Nanobody variants against a bacterial HIT domain-containing protein

The target was a bacterial protein containing a HIT (histidine triad) domain. The nanobody's site on it combined a helical stretch near the N-terminus with several strands and loops.

Target sequence: MSTDFKADPAFDAGSVIALDWPLCQVRLQDDSRFPWLILIPRRTGLHELEDLGRDERTALMDEVLRAGDMVRLLGETSGRPVQKLNVGAIGNITAQLHVHVVGRRHDDAVWPDPVWGRGPATPYGAPALQAAISRLRLSQ

Starting nanobody: QLQLVESGGGLVQAGGSLRLSCTASGSSNAMGWFRQGPGKEREFVAYIITSSGRTYYADSVKGRFTISRDNAKNTLYLQMNSLKSEDTAVYYCAAFNNPELPPFVWGKGTRVTVSS

Backbone model:
Amino acid sequence: MSTDFKADPAFDAGSVIALDWPLCQVRLQDDSRFPWLILIPRRTGLHELEDLGRDERTALMDEVLRAGDMVRLLGETSGRPVQKLNVGAIGNITAQLHVHVVGRRHDDAVWPDPVWGRGPATPYGAPALQAAISRLRLSQ
Amino acid sequence: QLQLVESGGGLVQAGGSLRLSCTASGSSNAMGWFRQGPGKEREFVAYIITSSGRTYYADSVKGRFTISRDNAKNTLYLQMNSLKSEDTAVYYCAAFNNPELPPFVWGKGTRVTVSS
Repeated sequence: MSTDFKADPAFDAGSVIALDWPLCQVRLQDDSRFPWLILIPRRTGLHELEDLGRDERTALMDEVLRAGDMVRLLGETSGRPVQKLNVGAIGNITAQLHVHVVGRRHDDAVWPDPVWGRGPATPYGAPALQAAISRLRLSQ
Repeated sequence: QLQLVESGGGLVQAGGSLRLSCTASGSSNAMGWFRQGPGKEREFVAYIITSSGRTYYADSVKGRFTISRDNAKNTLYLQMNSLKSEDTAVYYCAAFNNPELPPFVWGKGTRVTVSS
């Protein structure tokens, strides 16, 4: 099952691969308004959280918590510490199971609203994007 | 603020063709079309990823509709062939940061009526 894993090409529209964790491919959303990771469990045929077995759901939650730490690290690195985490699985168009982990601040552009569908994105730019990816990778 | 303006809607006979256009005031990572028929919920039609040109279609329109984009003009197209009465709807252009999330901006829509 996991040997046939492929991330939906939709994820490439606005994010880049940053990390490869035991369960998830981890992507950095290219939107500097928020420190923002996307976790995609490397299993075929997953659409909903209940498609994972119990041990895999436990592993996913552990990796969500780990992603929260990484999101906070990005906030510290940018001089804007994260004040609240938002976590969501939103599959209305791209059905492949994935979990967003987003760092929020009371002064961010859309507080207190969720960030889903709130735009436009502010790309990092290539040097800053690579720096963010490198920071994440060095912290492993 | 990114603005989207649709055009090209109109009355067409079943089996006919129509091309919709959507002019964007700027670029986005992906763009697409949604539609809302009389008494129905808004439904996804198609999207295209700006950088790669990769496309995805709802099953109900595969083989009949083609989405495309002119990057130089920031204009999105929907070529609709073999139209059916069930294609009658208001068609909305939309822009995405990522298609796995809801669009961040919508056009006002253009009406397509398919008569038999």

All structures and changes in binding here were computed from modelled interfaces, not measured. Residues are numbered sequentially along each chain, not by an antibody scheme. Each substitution was made in the incumbent, the best nanobody so far, which carried forward unless a variant ranked higher.

Variant 1. p.Tyr47Leu changed a framework tyrosine that grazed target Asp8 and Ala10. Computed binding went down. Leucine made no stable target contact, and while binder Tyr56 gained a hydrogen bond to the target Ala10 backbone, binder Glu100 lost its backbone bond to target Thr94. The smaller side chain may have let the interface shift.

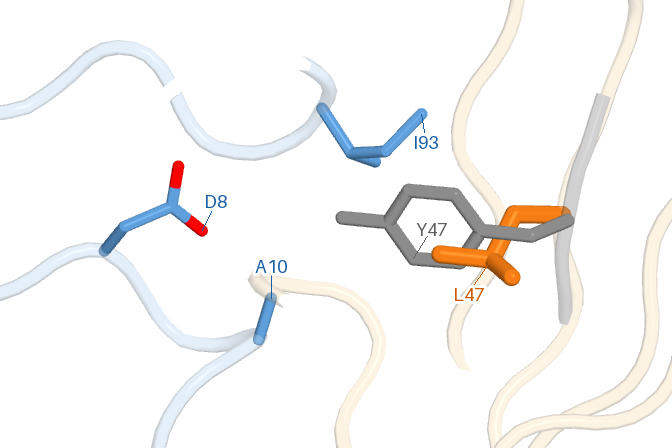
The p.Tyr47Leu site, with the old side chain in gray, the new one in orange, and target Asp8, Ala10 and Ile93 in blue. The close-ups each come from a single predicted structure, whose polar contacts are dashed; some don't hold up in repeat predictions, and the text doesn't count them.

Variant 2. p.Pro99Thr replaced a proline in CDR3, the third binding loop, that rested against target helix residues Ala10 and Ala13. The variant ranked far lower, and the model could not place it reliably. Proline's ring probably both stiffened the loop and suited the small nonpolar alanines.

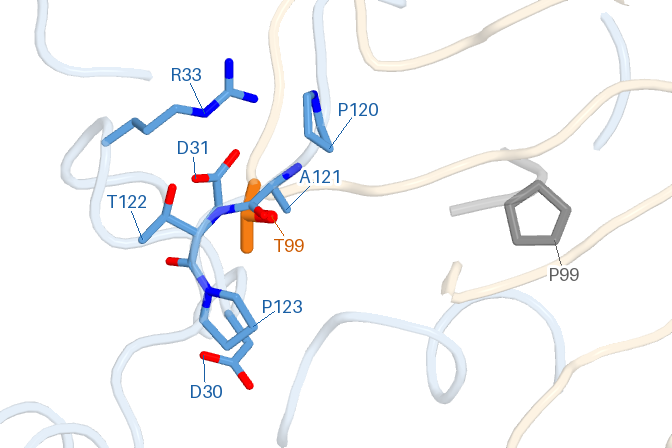
The p.Pro99Thr variant laid onto the incumbent's pose, with target residues including Arg33, Pro120 and Ala121.

Variant 3. p.Phe104Leu altered a late CDR3 residue that lay against target Gly119 and Pro120. Predicted binding was much weaker, with no dependable bound structure. A flat aromatic ring likely covered this glycine-proline surface better than a branched side chain could.

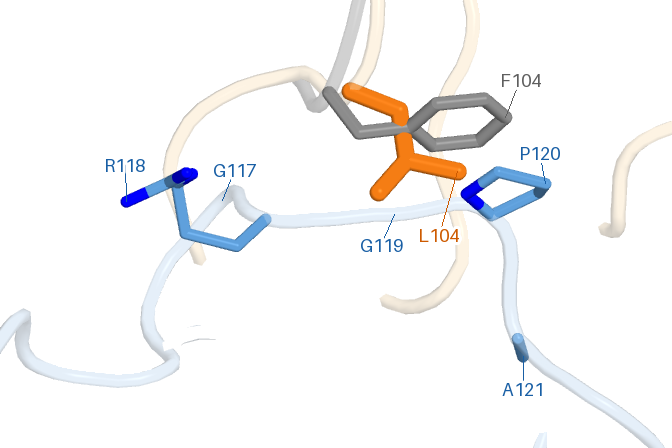
The p.Phe104Leu variant laid onto the incumbent's pose, beside target Gly117 to Ala121.

Variant 4. p.Phe104Ser put a small polar residue in place of the same ring on target Gly119 and Pro120. Predicted affinity decreased sharply, and the nanobody's position was uncertain. Serine presumably offered too little surface to this loop.

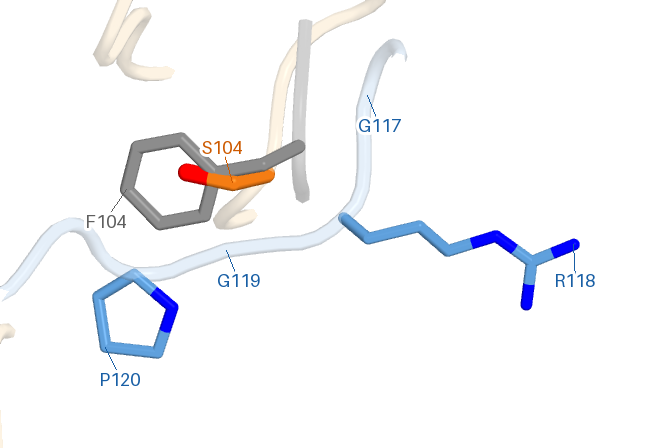
The p.Phe104Ser site with target Gly117 to Pro120.

Variant 5. p.Pro102Arg exchanged the CDR3 proline that leaned on target Trp116. It came out far behind in the prediction, which gave no trustworthy complex. Proline stacks well on tryptophan, and a flexible, charged arginine may have cost both that fit and the loop's shape.

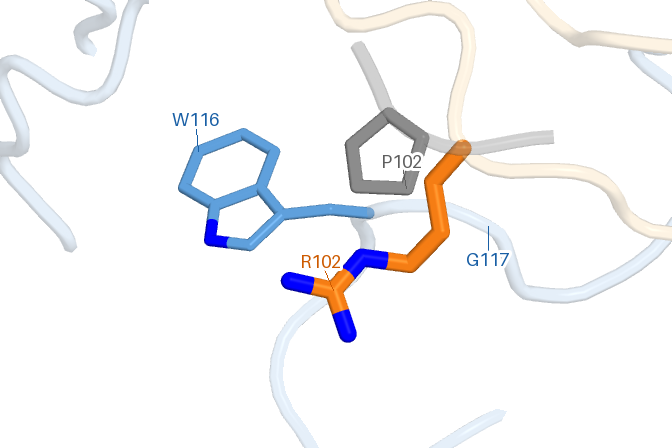
The p.Pro102Arg site with target Trp116 and Gly117.

Variant 6. p.Asn97Val replaced a CDR3 asparagine that contacted target Pro120 and Ala121 and hydrogen-bonded to the latter's backbone. Computed binding went down steeply, and no clear binding mode emerged. Valine's side chain cannot form hydrogen bonds, a plausible cause.

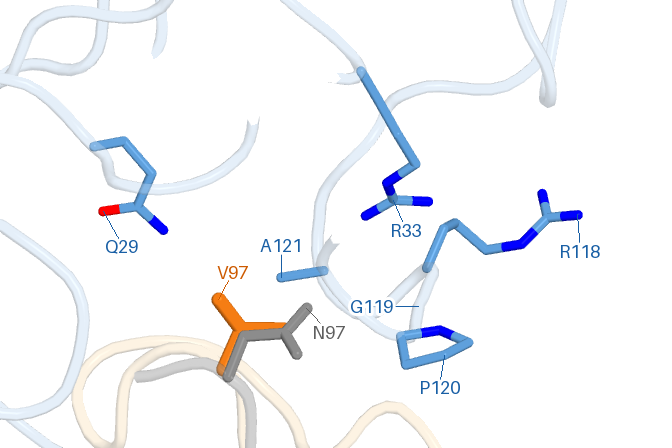
The p.Asn97Val variant laid onto the incumbent's pose, with target Gln29, Arg33 and Arg118 to Ala121.

Variant 7. p.Asn98Thr changed the next asparagine, which sat against target Gly14 and hydrogen-bonded to target Gln29. The variant ranked higher and became the incumbent. Threonine only brushed target Ala10, Gly14 and Gln29. Binder Phe44 gained contact with target Ile93, while binder Glu100 lost its backbone bond to target Thr94. The local contacts did not explain the gain; the nanobody may have settled better overall.

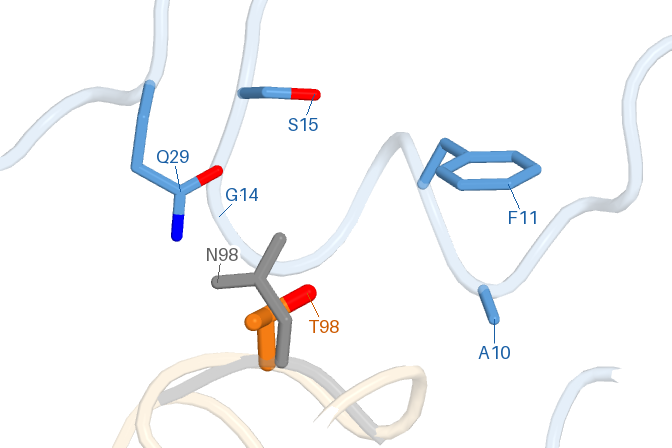
The p.Asn98Thr site with target residues including Ala10, Gly14 and Gln29.

Variant 8. p.Ile49Leu moved the branch point of a side chain at the base of CDR2 that touched target Ala13. Predicted binding was about the same, so isoleucine stayed. Leucine lightly met target Pro9 and Ala13, suggesting that a nonpolar residue of equal size sufficed.

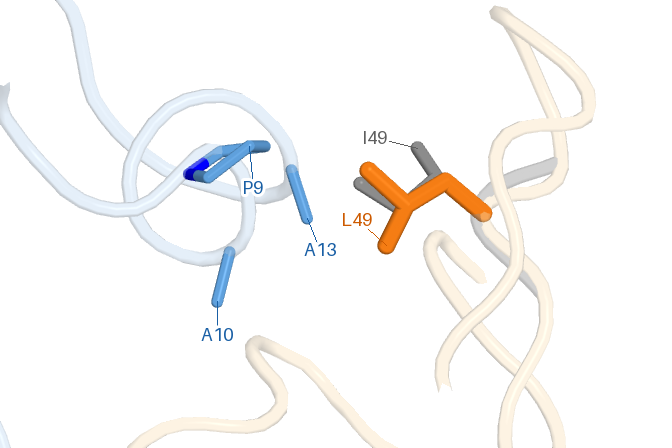
The p.Ile49Leu site with target Pro9, Ala10 and Ala13.

Variant 9. p.Ile49Met swapped the same isoleucine, on target Ala13, for a longer, unbranched residue. Predicted affinity decreased, although methionine reached target Pro9, Ala10 and Ala13. The wider contact perhaps failed to repay the cost of ordering a flexible side chain.

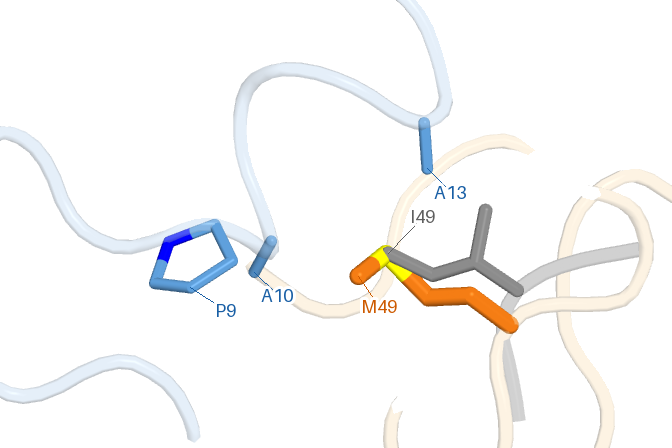
The p.Ile49Met site with target Pro9, Ala10 and Ala13.

Variant 10. p.Asn97Val was made in the incumbent carrying Thr98, where the asparagine still touched target Pro120 and Ala121 and bonded to the Ala121 backbone. The variant ranked far lower and could not be placed with confidence. Matching results in both backgrounds pointed to a need for the polar amide.

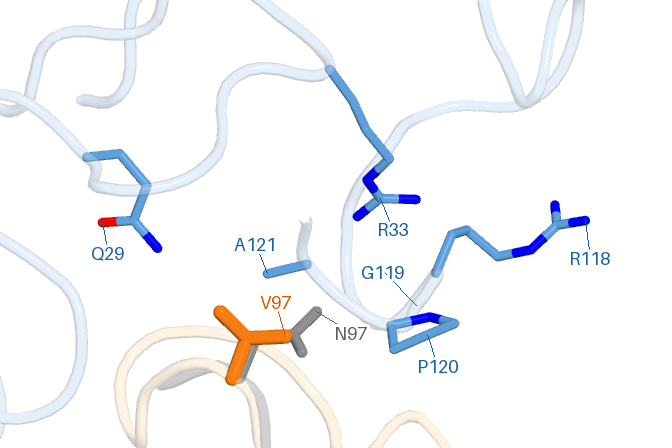
The p.Asn97Val variant overlaid on the incumbent's pose, near target Gln29, Arg33 and Arg118 to Ala121.

Variant 11. p.Glu100Asp shortened an acidic CDR3 residue lying against target Phe11, Thr94 and His98. Computed binding went up, and the substitution was kept. Aspartate retained those contacts and hydrogen-bonded to target His98 and His100, while the backbone of binder Pro99 gained a bond to target Thr94. The shorter side chain probably fitted this space more comfortably.

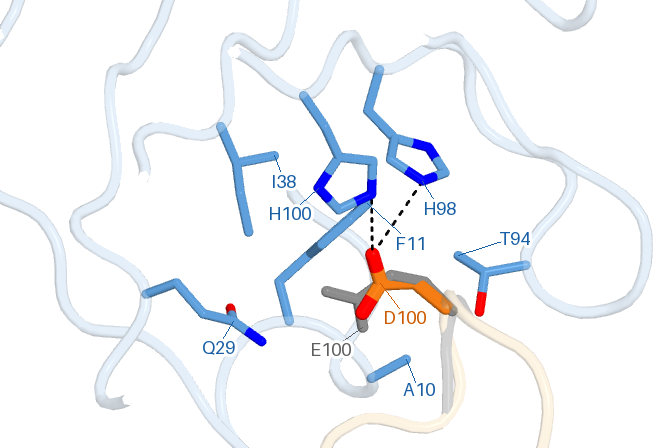
The p.Glu100Asp site with target residues including Phe11, Thr94, His98 and His100.

Variant 12. p.Pro103Ser replaced a CDR3 proline that only skimmed target Gly117. Predicted binding was far weaker, and the bound arrangement was unresolved. So slight a contact could hardly explain this; the proline more likely held the loop in shape.

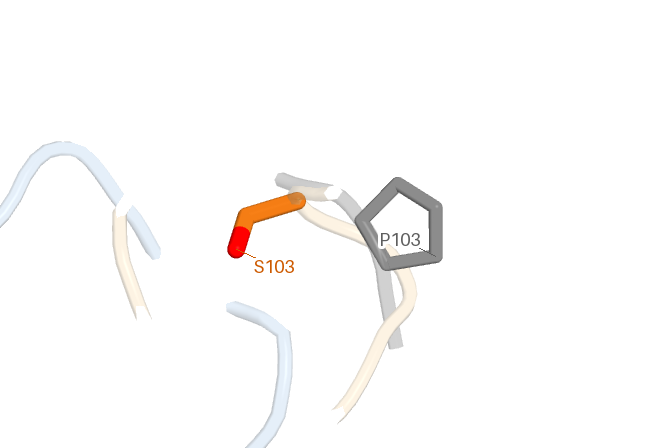
The p.Pro103Ser site, with no target residue near enough to be drawn.

Variant 13. p.Pro103Asn placed an amide side chain at the same position, at the edge of target Gly117. It came out far behind in the prediction, without a reliable placement. Like serine, asparagine lacks proline's backbone restraint, which supported a structural role for the ring.

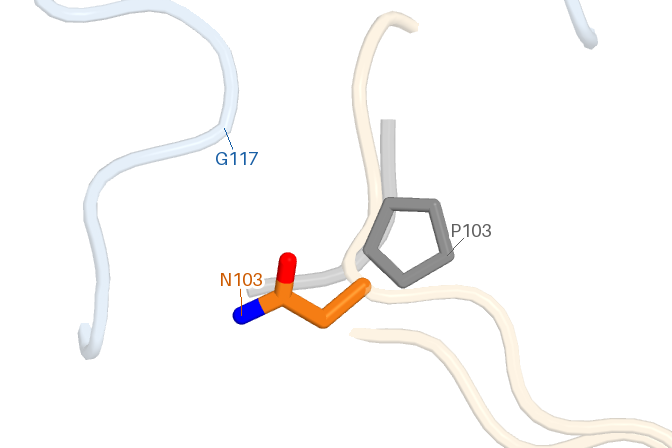
The p.Pro103Asn site with target Gly117.

Variant 14. p.Asp100Thr removed the charge from a residue that touched target Phe11, Thr94 and His98 and hydrogen-bonded to target His98 and His100. Predicted affinity was essentially unchanged, and aspartate stayed. Threonine contacted target Ala10, Phe11 and Thr94 without the histidine bonds, and binder Thr98 gained a hydrogen bond to the target Ala13 backbone. Compact size may have mattered more than charge, or the new bond may have compensated.

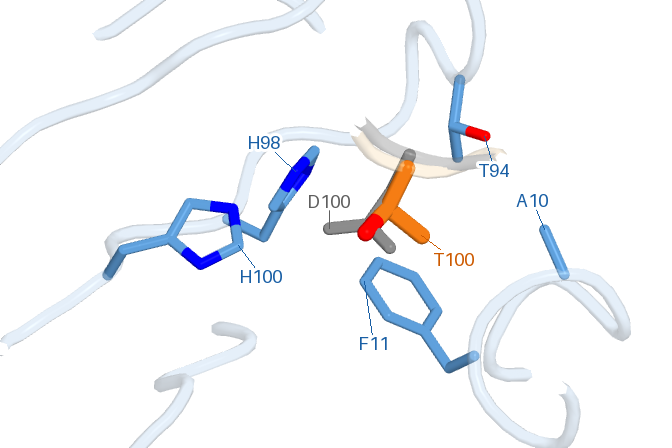
The p.Asp100Thr site with target Ala10, Phe11, Thr94, His98 and His100.

Variant 15. p.Phe104Asn exchanged the ring on target Gly119 and Pro120 for an amide. Computed binding went down by a wide margin. Asparagine touched target Gly117 and Gly119 and bonded to the Gly119 backbone, but left Pro120. Binder Phe96 also lost contact with target Ile93, and binder Asp100 its packing against target His98. The hydrogen bond apparently could not replace the aromatic surface.

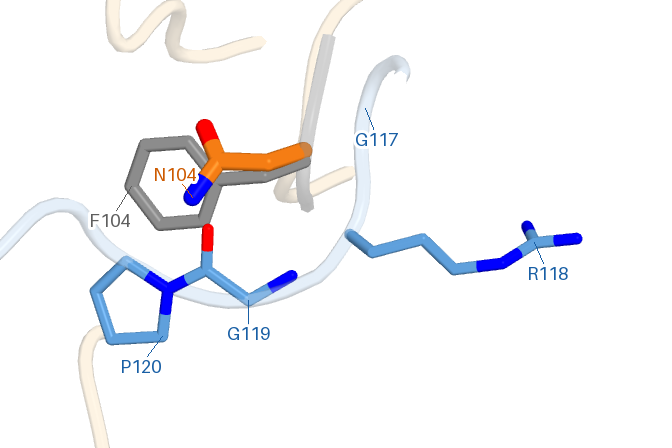
The p.Phe104Asn site with target Gly117 to Pro120.

Variant 16. p.Arg54Phe replaced a CDR2 arginine that rested on target Pro9. Predicted affinity increased, making this the incumbent. Phenylalanine kept that contact, though binder Asp100 no longer packed against target His98. An aromatic face probably suited the proline better. Removing a positive charge may also have helped, since the arginine had been near target Lys6 in the starting design.

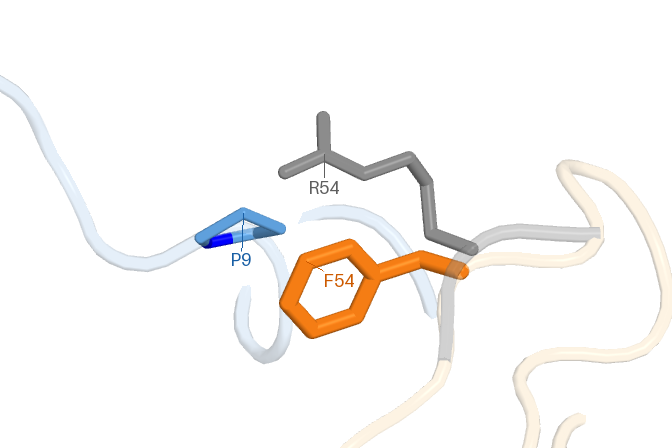
The p.Arg54Phe site with target Pro9.

Variant 17. p.Phe104Tyr added a hydroxyl to the ring covering target Gly119 and Pro120. The variant ranked about level, so phenylalanine remained. Tyrosine held the same contacts, and binder Pro102 gained contact with target Gly117. Set against leucine, serine and asparagine, this suggested that the aromatic ring was what mattered.

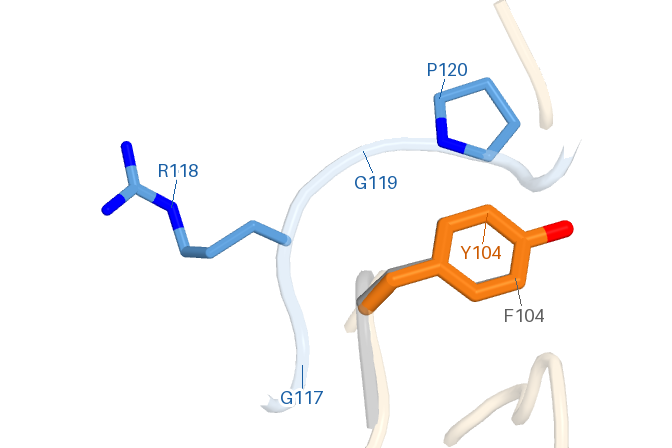
The p.Phe104Tyr site with target Gly117 to Pro120.

The best design overall was variant 16, carrying p.Asn98Thr, p.Glu100Asp and p.Arg54Phe. Its predicted binding was far stronger than that of the starting nanobody, and its interface was modelled with confidence.

Final nanobody: QLQLVESGGGLVQAGGSLRLSCTASGSSNAMGWFRQGPGKEREFVAYIITSSGFTYYADSVKGRFTISRDNAKNTLYLQMNSLKSEDTAVYYCAAFNTPDLPPFVWGKGTRVTVSS

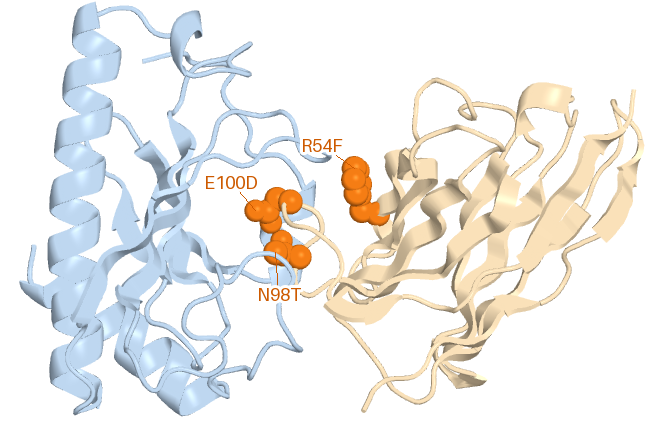
The whole final complex, with the target in pale blue, the nanobody in pale orange and the side chains that differ from the start as orange spheres.

The predictions favored an interface carried mainly by CDR3. They preferred binder Asn97 for hydrogen bonding to the target backbone at Ala121, and phenylalanine or tyrosine at binder position 104 over target Gly119 and Pro120. Prolines were favored at binder positions 99, 102 and 103, the first against the target helix, the second against target Trp116 and the third probably shaping the loop. Threonine outranked asparagine at position 98, and a compact aspartate or threonine suited position 100. Binder Leu101 lay among target Trp36, Ile90, His100 and Trp116 but was never varied.

Outside CDR3, the predictions favored phenylalanine at binder position 54 on target Pro9, isoleucine or leucine at 49, and tyrosine at 47, which in the final model joined binder Phe34, Phe44 and Phe96 around target Ile93. They argued against replacing the CDR3 prolines, and against a non-aromatic residue at 104, valine at 97, methionine at 49 or leucine at 47.